# Substitutions in a Nanobody Against a Cupredoxin Domain-Containing Protein

The target was a cupredoxin domain-containing protein from Alphaproteobacteria, and the binder was a nanobody, numbered here sequentially along its chain. All structures and outcomes below were computed by a structure prediction model, not measured, and may not reflect real binding.

Target sequence: MAFGVCAAWAADTVTVSQSRRVFDPPQIDIVRGTTVRFVNDDGRLLHQVYTSSPTFSFDSGEQKPGATVEARFDKPGTFTVLCGIHPKMRLSVTVR

Starting nanobody sequence: EVQLVESGGGLVQAGGSLRLSCVASGITVSTSILAWYRQPPGNERDWVATIHNGLNIYADSVKGRFTVSRDNAKNTLYLQMNSLEPEDTATYYCWDVNNEIWGQGTLVTVSS

Predicted complex (target, then binder):
């Protein structure tokens, strides 16, 4: 049940939507090597995805409405993914 | 208790420079996710820059002109603003991402 949005065993890609200043889902559990696809599903808002940690960091830059950004998570751990543009917007990614 | 106190704002002519400071207590700046936001008169608060673990990221409107940095010994976050434009006029706020705390703000006015 906890894996309803995850297709890791079939496709190794998990999609996370960005709309109304939230990541949806706000938390995902994935295995190493999974690609997460971030889709800006807002009609007007710019978004961004970034994370920074000792083992893995990335920054998409500004995402226009409709833009898709992908990041592959190869390191185990828990990563906080943020939008700098919207200060309370965060996603927890647990990588096994 | 976490507190963030901004200073360094003031009046500056277009093309000029200012450095803003955000002095923190209750957190360790070197390990925190900290950001600068600004609120132009009559407008919403806009993101400016974020610093975390050596990652420095900027809004497109300030890239190449603004630099975020920190002094760990003083537990202080800085925003160096160069080549200031009238559109940079705003109250600048420090934000602690994880504790969700704003500072009180410091006003920057850029005259033409």
């Amino acid at each position: 049940m906890a894996f309803g949005v995850c297709a890791a065993w079939a496709a190794d890609t998990v999609t996370v939507s960005q709309s109304r200043r939230v990541f949806d889902p706000p938390q995902i559990d994935i295995v190493r090597g999974t690609t997460v696809r971030f889709v800006n599903d807002d009609g007007r808002l710019l978004h961004q995805v970034y994370t920074s940690s000792p083992t893995f960091s990335f920054d998409s830059g500004e995402q226009k409405p409709g833009a898709t950004v992908e990041a592959r998570f190869d390191k185990p751990g828990t990563f906080t993914v943020l939008c700098g543009i919207h200060p309370k917007m965060r996603l927890s990614v647990t990588v096994r | 208790e976490v507190q963030l106190v901004e200073s360094g704002g003031g009046l500056v002519q277009a093309g000029g420079s200012l450095r803003l400071s955000c002095v923190a207590s209750g957190i360790t700046v070197s390990t925190s996710i900290l950001a600068w936001y600004r609120q132009p008169p009559g407008n919403e608060r806009d993101w400016v820059a974020t610093i975390h673990n050596g990652l420095n990221i900027y809004a497109d409107s300030v890239k190449g002109r603004f630099t975020v940095s920190r002094d760990n010994a003083k537990n202080t976050l800085y925003l160096q603003m160069n080549s200031l434009e009238p559109e940079d006029t705003a109250t600048y706020y420090c934000w602690d991402v994880n504790n969700e705390i704003w500072g009180q703000g410091t006003l920057v006015t850029v005259s033409s």

## G54T

The first mutant carried the substitution G54T in CDR2, and it came out ahead of the starting design in the prediction. Neither the original glycine nor the new threonine made a steady contact with the target, so the contacts do not explain the gain. Threonine is less flexible than glycine, and a steadier loop is one possible reason. G54T was carried forward, and this mutant became the incumbent.

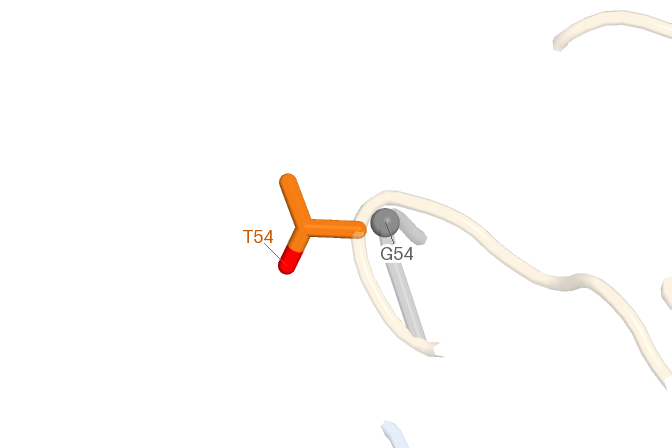
Close-up of G54T, with the old side chain in gray and the new one in orange; no target residue, which would be blue, is close enough to be drawn. Each close-up shows one of several predicted models, with close polar atoms joined by dashes; the description keeps to bonds found in a majority of the models.

## N53S

Next to that position in CDR2, N53S replaced asparagine with the smaller serine. The mutant fell far behind the incumbent in the prediction. Asn53 had made only slight contact with the target's Ser52, while the serine version was not placed with confidence, leaving no reliable contacts to compare. Serine is shorter and lacks the amide group, which may have cost the loop some reach. The incumbent kept Asn53.

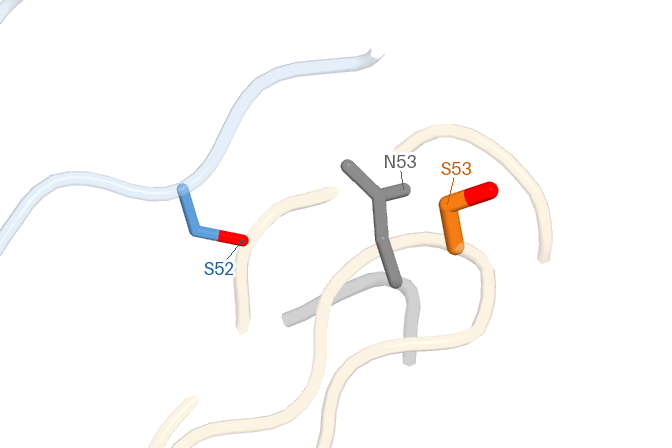
Close-up of N53S beside the target's Ser52.

## V97T

V97T exchanged a nonpolar side chain in CDR3 for a polar one of similar size. In the prediction this mutant came out ahead. Val97 had packed against the target's Leu82, and its backbone had hydrogen-bonded to the target's Arg90; Thr97 did both as well. The hydrogen bond did not depend on the side chain, and the similar size probably allowed the packing to survive, but the contacts do not show where the improvement came from. V97T joined G54T in the new incumbent.

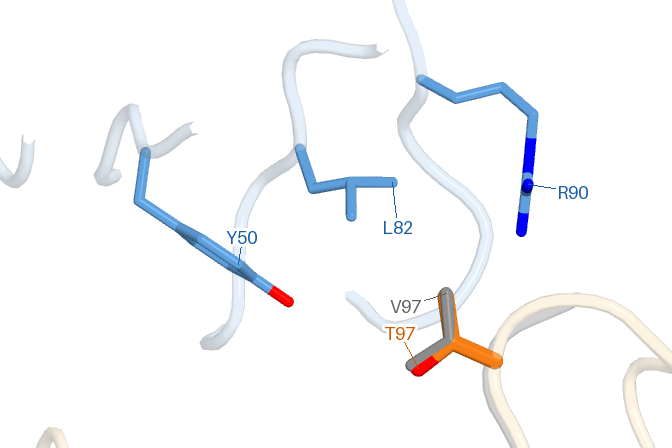
Close-up of V97T with the target's Tyr50, Leu82 and Arg90.

## H52Q

In CDR2, H52Q replaced an aromatic ring with a flexible amide side chain. Taken alone, the substitution left the mutant far behind in the prediction. His52 had packed on the target's Ser52 and hydrogen-bonded both to that serine and to its backbone. No dependable arrangement was predicted for Gln52, so the fate of those contacts is unknown. Glutamine can also form hydrogen bonds, so polarity alone does not account for the result. His52 stayed in place.

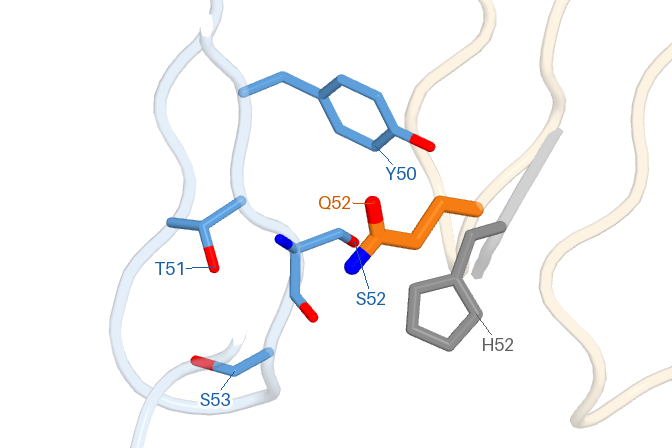
Close-up of H52Q, laid onto the earlier design's pose, with the target's Tyr50, Thr51, Ser52 and Ser53.

## I57V

I57V was a conservative substitution near the end of CDR2, trimming a nonpolar side chain slightly. The prediction nevertheless put the mutant far behind. Ile57 had packed against Tyr50 and Asp59 of the target; with valine, the model gave no trustworthy placement of the nanobody. The contacts offer no clear reason why so small a change should matter so much. The incumbent retained Ile57.

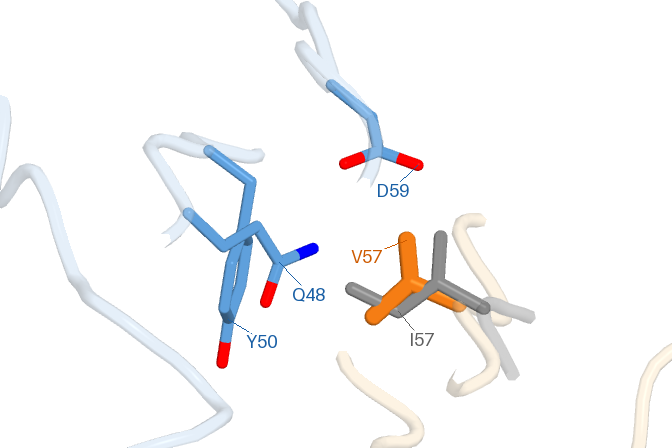
Close-up of I57V with the target's Gln48, Tyr50 and Asp59.

## T50N

At position 50, where CDR2 begins, T50N introduced a somewhat larger side chain ending in an amide. This mutant, too, came out far behind in the prediction. Thr50 had packed against the target's Tyr50, whereas the position of Asn50 could not be predicted reliably. The added bulk may have fitted poorly beside the tyrosine, though the lack of a dependable structure leaves this open. Thr50 remained in the incumbent.

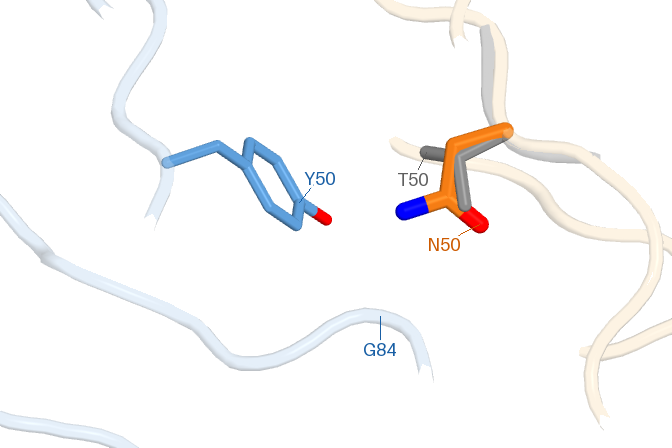
Close-up of T50N, laid onto the earlier design's pose, with the target's Tyr50 and Gly84.

## I33V, T50S and H52Q

This mutant combined three substitutions: I33V in CDR1, and T50S and H52Q in CDR2. Together they came out ahead in the prediction.

Val33 kept the slight contact that Ile33 had made with the target's Tyr50 and Leu82. Ser50 touched Tyr50 more lightly than Thr50 had, but also came near Gly84. Gln52 packed on Tyr50 and Ser52, its side chain hydrogen-bonded to the backbone of Ser52, and its own backbone hydrogen-bonded to the same serine. The unchanged Asn53 gained packing and a hydrogen bond at Ser52, and another to the backbone of Ser53.

The smaller residues at 33 and 50 may have made room for Gln52, which had fared badly alone, but the trial cannot divide the credit. All three substitutions entered the new incumbent, alongside G54T and V97T.

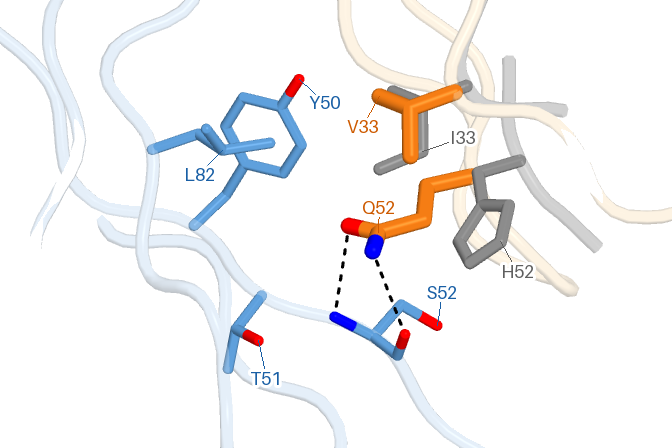
Close-up of H52Q and I33V with the target's Tyr50, Thr51, Ser52 and Leu82.

## S50Y

S50Y placed a large aromatic residue where the incumbent had a small serine. The mutant dropped far behind in the prediction. Ser50 had lain lightly against the target's Tyr50 and Gly84, and with Tyr50 in the nanobody the model lost confidence in how the two proteins met. The likeliest reason is size: a bulky ring may not fit where serine did. Ser50 was kept.

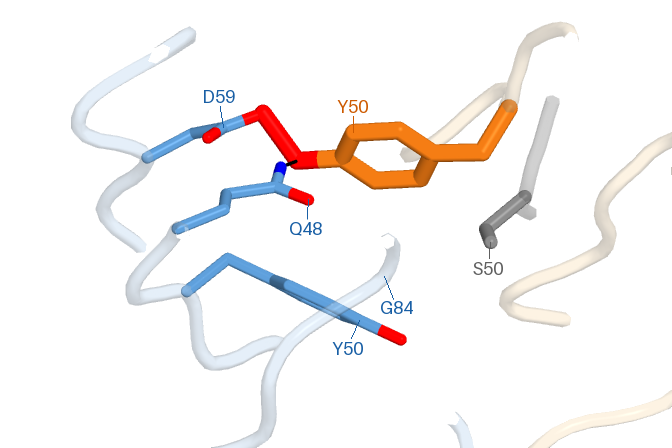
Close-up of S50Y with the target's Gln48, Tyr50, Asp59 and Gly84.

## L55F, A59E and E100D

Three substitutions were made at once: L55F and A59E in CDR2, and E100D in CDR3. The prediction placed this mutant far behind the incumbent.

Leu55 had packed on the target's Tyr50, Ser52 and Asp59. Ala59 had made no steady contact, and Glu100 had packed on Lys88 while forming a salt bridge with Arg90. None of the replacements could be located confidently. A bulkier ring, an added negative charge and a shorter acidic side chain could each have done harm, and the trial cannot separate them. All three were dropped.

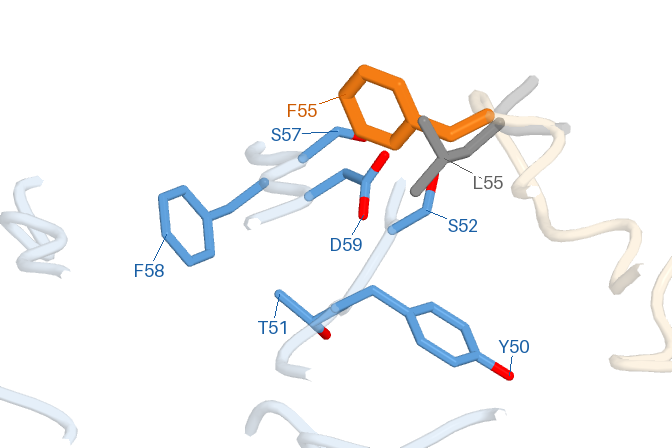
Close-up of L55F, laid onto the earlier design's pose, with the target's Tyr50, Thr51, Ser52, Ser57, Phe58 and Asp59.

## S50A, N53D and E100G

Another triple mutant combined S50A and N53D in CDR2 with E100G in CDR3. It came out far behind in the prediction.

Ser50 had made light contact with the target's Tyr50 and Gly84. Asn53 had packed on Ser52 and Ser53, with hydrogen bonds to Ser52 and to the backbone of Ser53. Glu100 had supplied the salt bridge to Arg90 and packing on Lys88. No reliable contacts were available for the replacements. Glycine has no side chain with which to form a salt bridge, so E100G is a plausible contributor, but the fault cannot be assigned to it alone. The incumbent was unchanged.

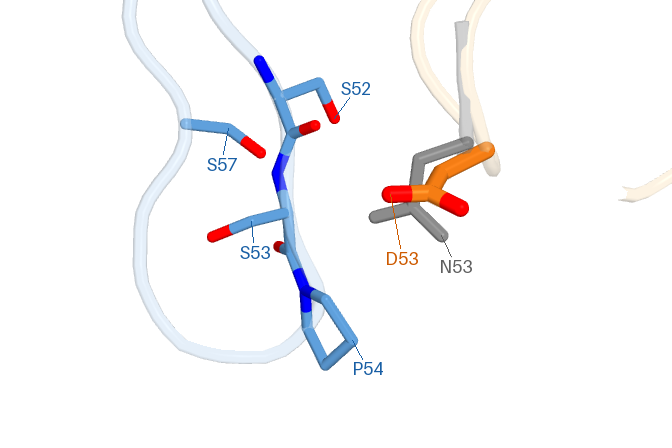
Close-up of N53D, laid onto the earlier design's pose, with the target's Ser52, Ser53, Pro54 and Ser57.

## I57D

I57D returned to the end of CDR2, exchanging a nonpolar side chain for a negatively charged one. In the prediction the mutant was far behind. Ile57 had packed on the target's Tyr50 and Asp59, while Asp57 came with no confident placement. Since Asp59 is itself acidic, repulsion between like charges is a reasonable inference. Ile57 stayed.

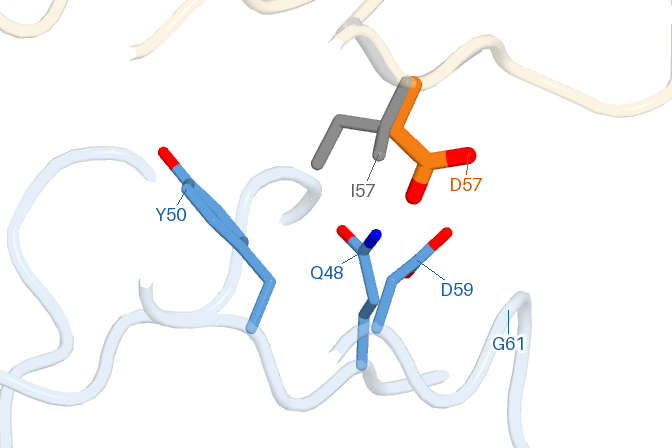
Close-up of I57D, laid onto the earlier design's pose, with the target's Gln48, Tyr50, Asp59 and Gly61.

## T97W

T97W put a large aromatic side chain into CDR3. The mutant came out plainly, though not drastically, behind in the prediction. Thr97 had packed on the target's Leu82, with its backbone hydrogen-bonded to Arg90. Trp97 kept both interactions and also packed on Cys83, Pro87, Lys88 and Met89. Elsewhere, however, Leu55 lost its packing on Asp59. The tryptophan's bulk may have disturbed the fit, so that more contact at one position did not mean a better design. Thr97 was retained.

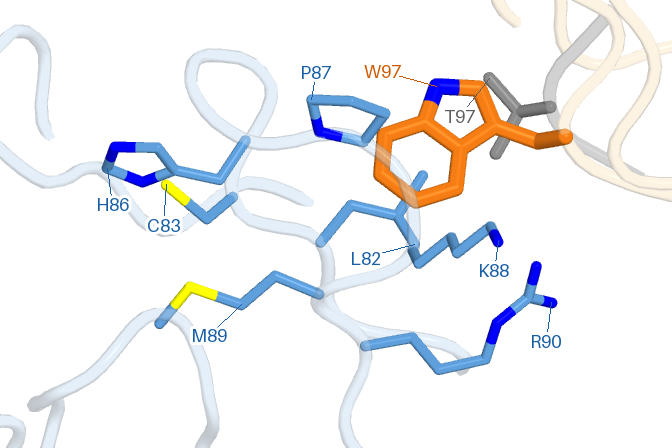
Close-up of T97W with the target's Leu82, Cys83, His86, Pro87, Lys88, Met89 and Arg90.

## I57T

I57T gave position 57 a compact side chain bearing a hydroxyl group. This mutant came out far ahead of the incumbent in the prediction. Ile57 had packed on the target's Tyr50 and Asp59; Thr57 still packed on Tyr50 and now hydrogen-bonded to both Gln48 and Asp59. Gln52 also gained packing on Thr51. Valine, nearly the same size as threonine but without a hydroxyl, had failed here in an earlier background, so the new hydrogen bonds are a likely source of the gain. I57T was added to the five substitutions already carried, forming the new incumbent.

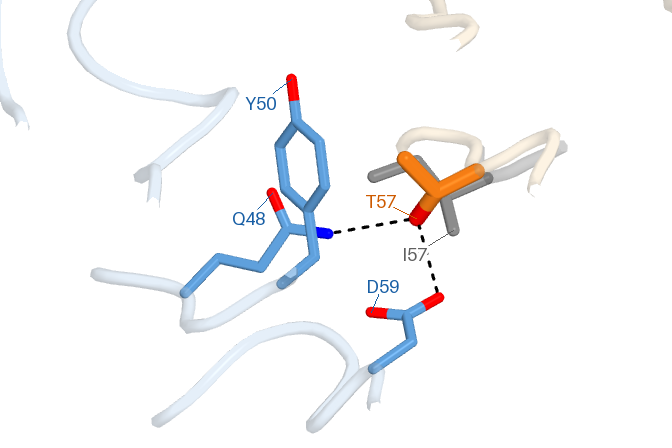
Close-up of I57T with the target's Gln48, Tyr50 and Asp59.

## N53R

N53R replaced the CDR2 asparagine with a longer, positively charged residue. Far behind the incumbent is where the prediction left it. Asn53 had packed on the target's Ser52 and Ser53 and hydrogen-bonded to Ser52 and to the backbone of Ser53. The model could not settle on a position for Arg53. Its length and charge may suit these small, uncharged serines poorly. Asn53 was kept.

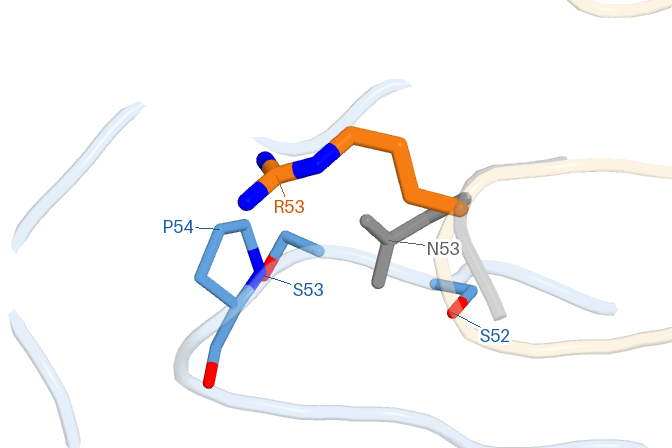
Close-up of N53R, laid onto the earlier design's pose, with the target's Ser52, Ser53 and Pro54.

## L55M

L55M swapped one nonpolar CDR2 side chain for another, longer and more flexible. The mutant came out behind in the prediction, by a plain but not a large margin. Leu55 and Met55 both packed on the target's Tyr50, Ser52 and Asp59, so the listed contacts do not explain the loss. Methionine's greater flexibility may have made the same packing less favorable. The incumbent retained Leu55.

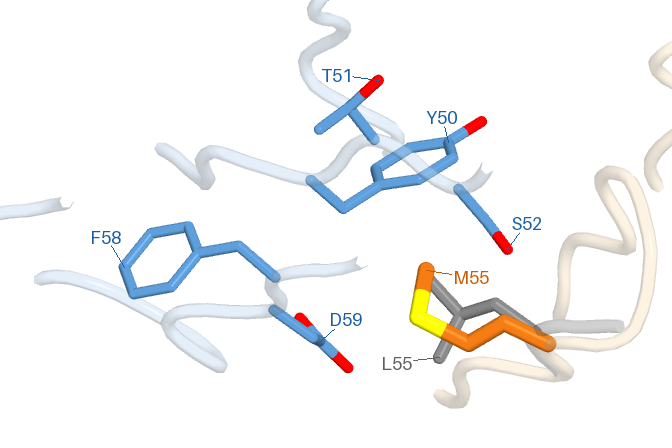
Close-up of L55M with the target's Tyr50, Thr51, Ser52, Phe58 and Asp59.

## E100R

In CDR3, E100R reversed the charge of a side chain facing a basic part of the target. The prediction put this mutant far behind. Glu100 had packed on Lys88 and formed a salt bridge with Arg90. Arg100 could not be placed with confidence, but a positive charge cannot form that salt bridge and would be expected to repel both target residues. Glu100 remained.

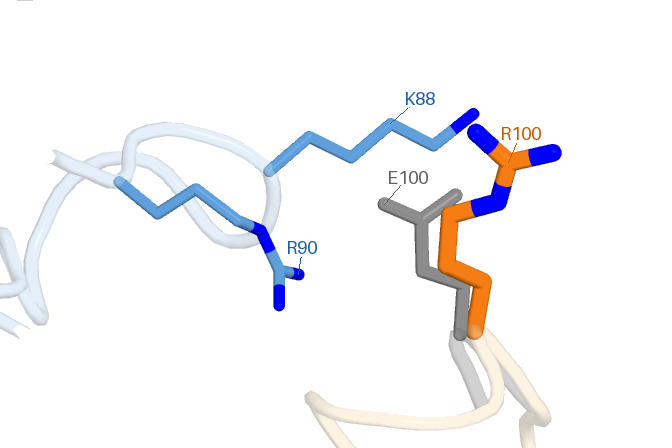
Close-up of E100R, laid onto the earlier design's pose, with the target's Lys88 and Arg90.

## S50F

S50F again put an aromatic ring at position 50, this time without a hydroxyl group. The mutant came out far behind in the prediction. Ser50 had packed on the target's Tyr50, and no dependable contacts replaced that packing once phenylalanine was introduced. As with the tyrosine mutant, excess bulk is the simplest inference. Ser50 was kept.

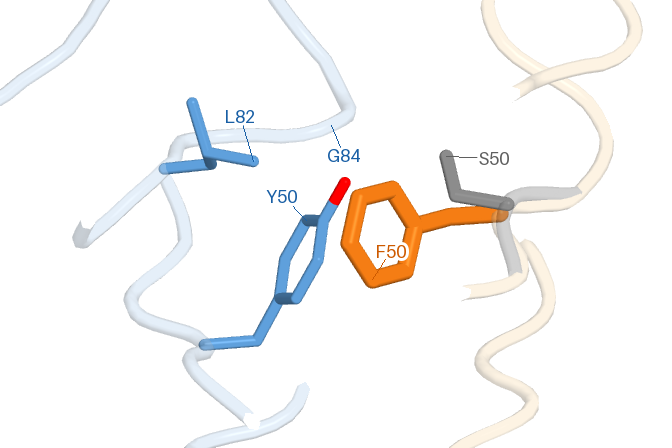
Close-up of S50F, laid onto the earlier design's pose, with the target's Tyr50, Leu82 and Gly84.

## T57Y

T57Y kept a hydroxyl group at position 57 but placed it on a much larger aromatic side chain. In the prediction it finished far behind the incumbent. Thr57 had hydrogen-bonded to the target's Gln48 and Asp59 and packed on Tyr50; Tyr57 had no confident position from which to do either. The ring was probably too large for a site that suited threonine. Thr57 stayed.

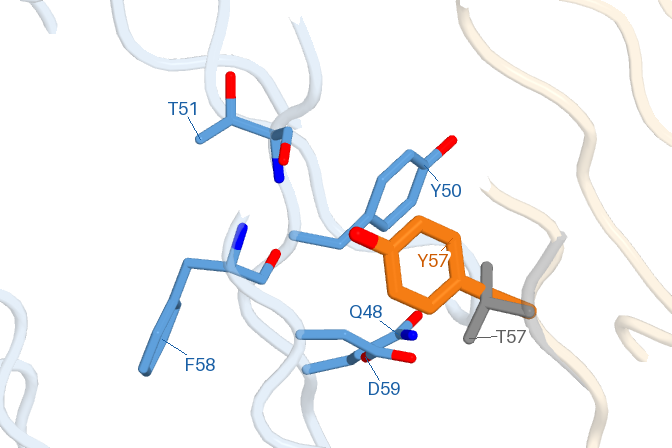
Close-up of T57Y, laid onto the earlier design's pose, with the target's Gln48, Tyr50, Thr51, Phe58 and Asp59.

## The Best Design

The best design overall was the I57T mutant, which carried I33V, T50S, H52Q, G54T, I57T and V97T. It came out far ahead of the starting nanobody in the prediction, and its modelled interface was confident.

Final nanobody sequence: EVQLVESGGGLVQAGGSLRLSCVASGITVSTSVLAWYRQPPGNERDWVASIQNTLNTYADSVKGRFTVSRDNAKNTLYLQMNSLEPEDTATYYCWDTNNEIWGQGTLVTVSS

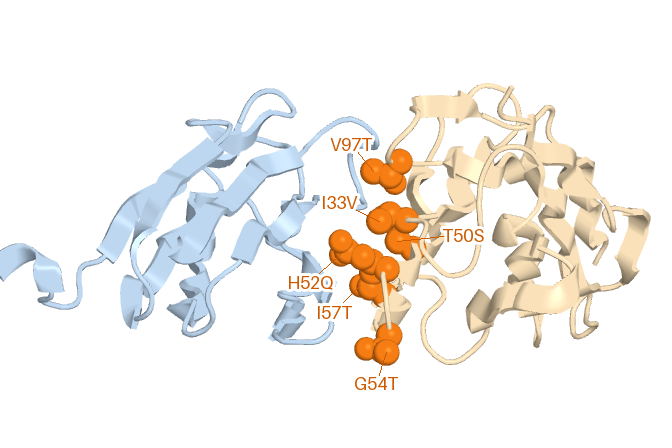
The whole final complex, with the target in pale blue, the binder in pale orange, and the side chains that differ from the start shown as orange spheres.

## What This Target Wants from a Binder

The predictions favor a CDR2 built from small or medium-sized side chains that meet the target's polar strand around Tyr50 to Ser53. Position 57 gave the clearest lesson: a compact side chain with a hydroxyl group, able to reach Gln48 and Asp59, was favored over valine, aspartate and tyrosine. At position 50, serine served well within its combination, while asparagine and the aromatic residues did not. Asparagine is best kept at 53, and leucine at 55. Glutamine at 52 was favored only alongside the changes at 33 and 50, so it should not be treated as a sound substitution by itself.

In CDR3, an acidic residue at 100 suits the target's Lys88 and Arg90. Glutamate is the supported choice; aspartate was tried only in combination. At position 97, threonine was favored over both valine and tryptophan, although its contacts do not show why.

Tyr37, Trp47, Trp95 and Trp102 of the binder also pack around the target's Gly84 to Lys88 in the final model. They were never varied, so their importance is inferred from contacts alone. What the predictions advise against is bulk at 50 and 57, negative charge beside Asp59, positive charge facing Lys88 and Arg90, and the assumption that more contacts make a better binder.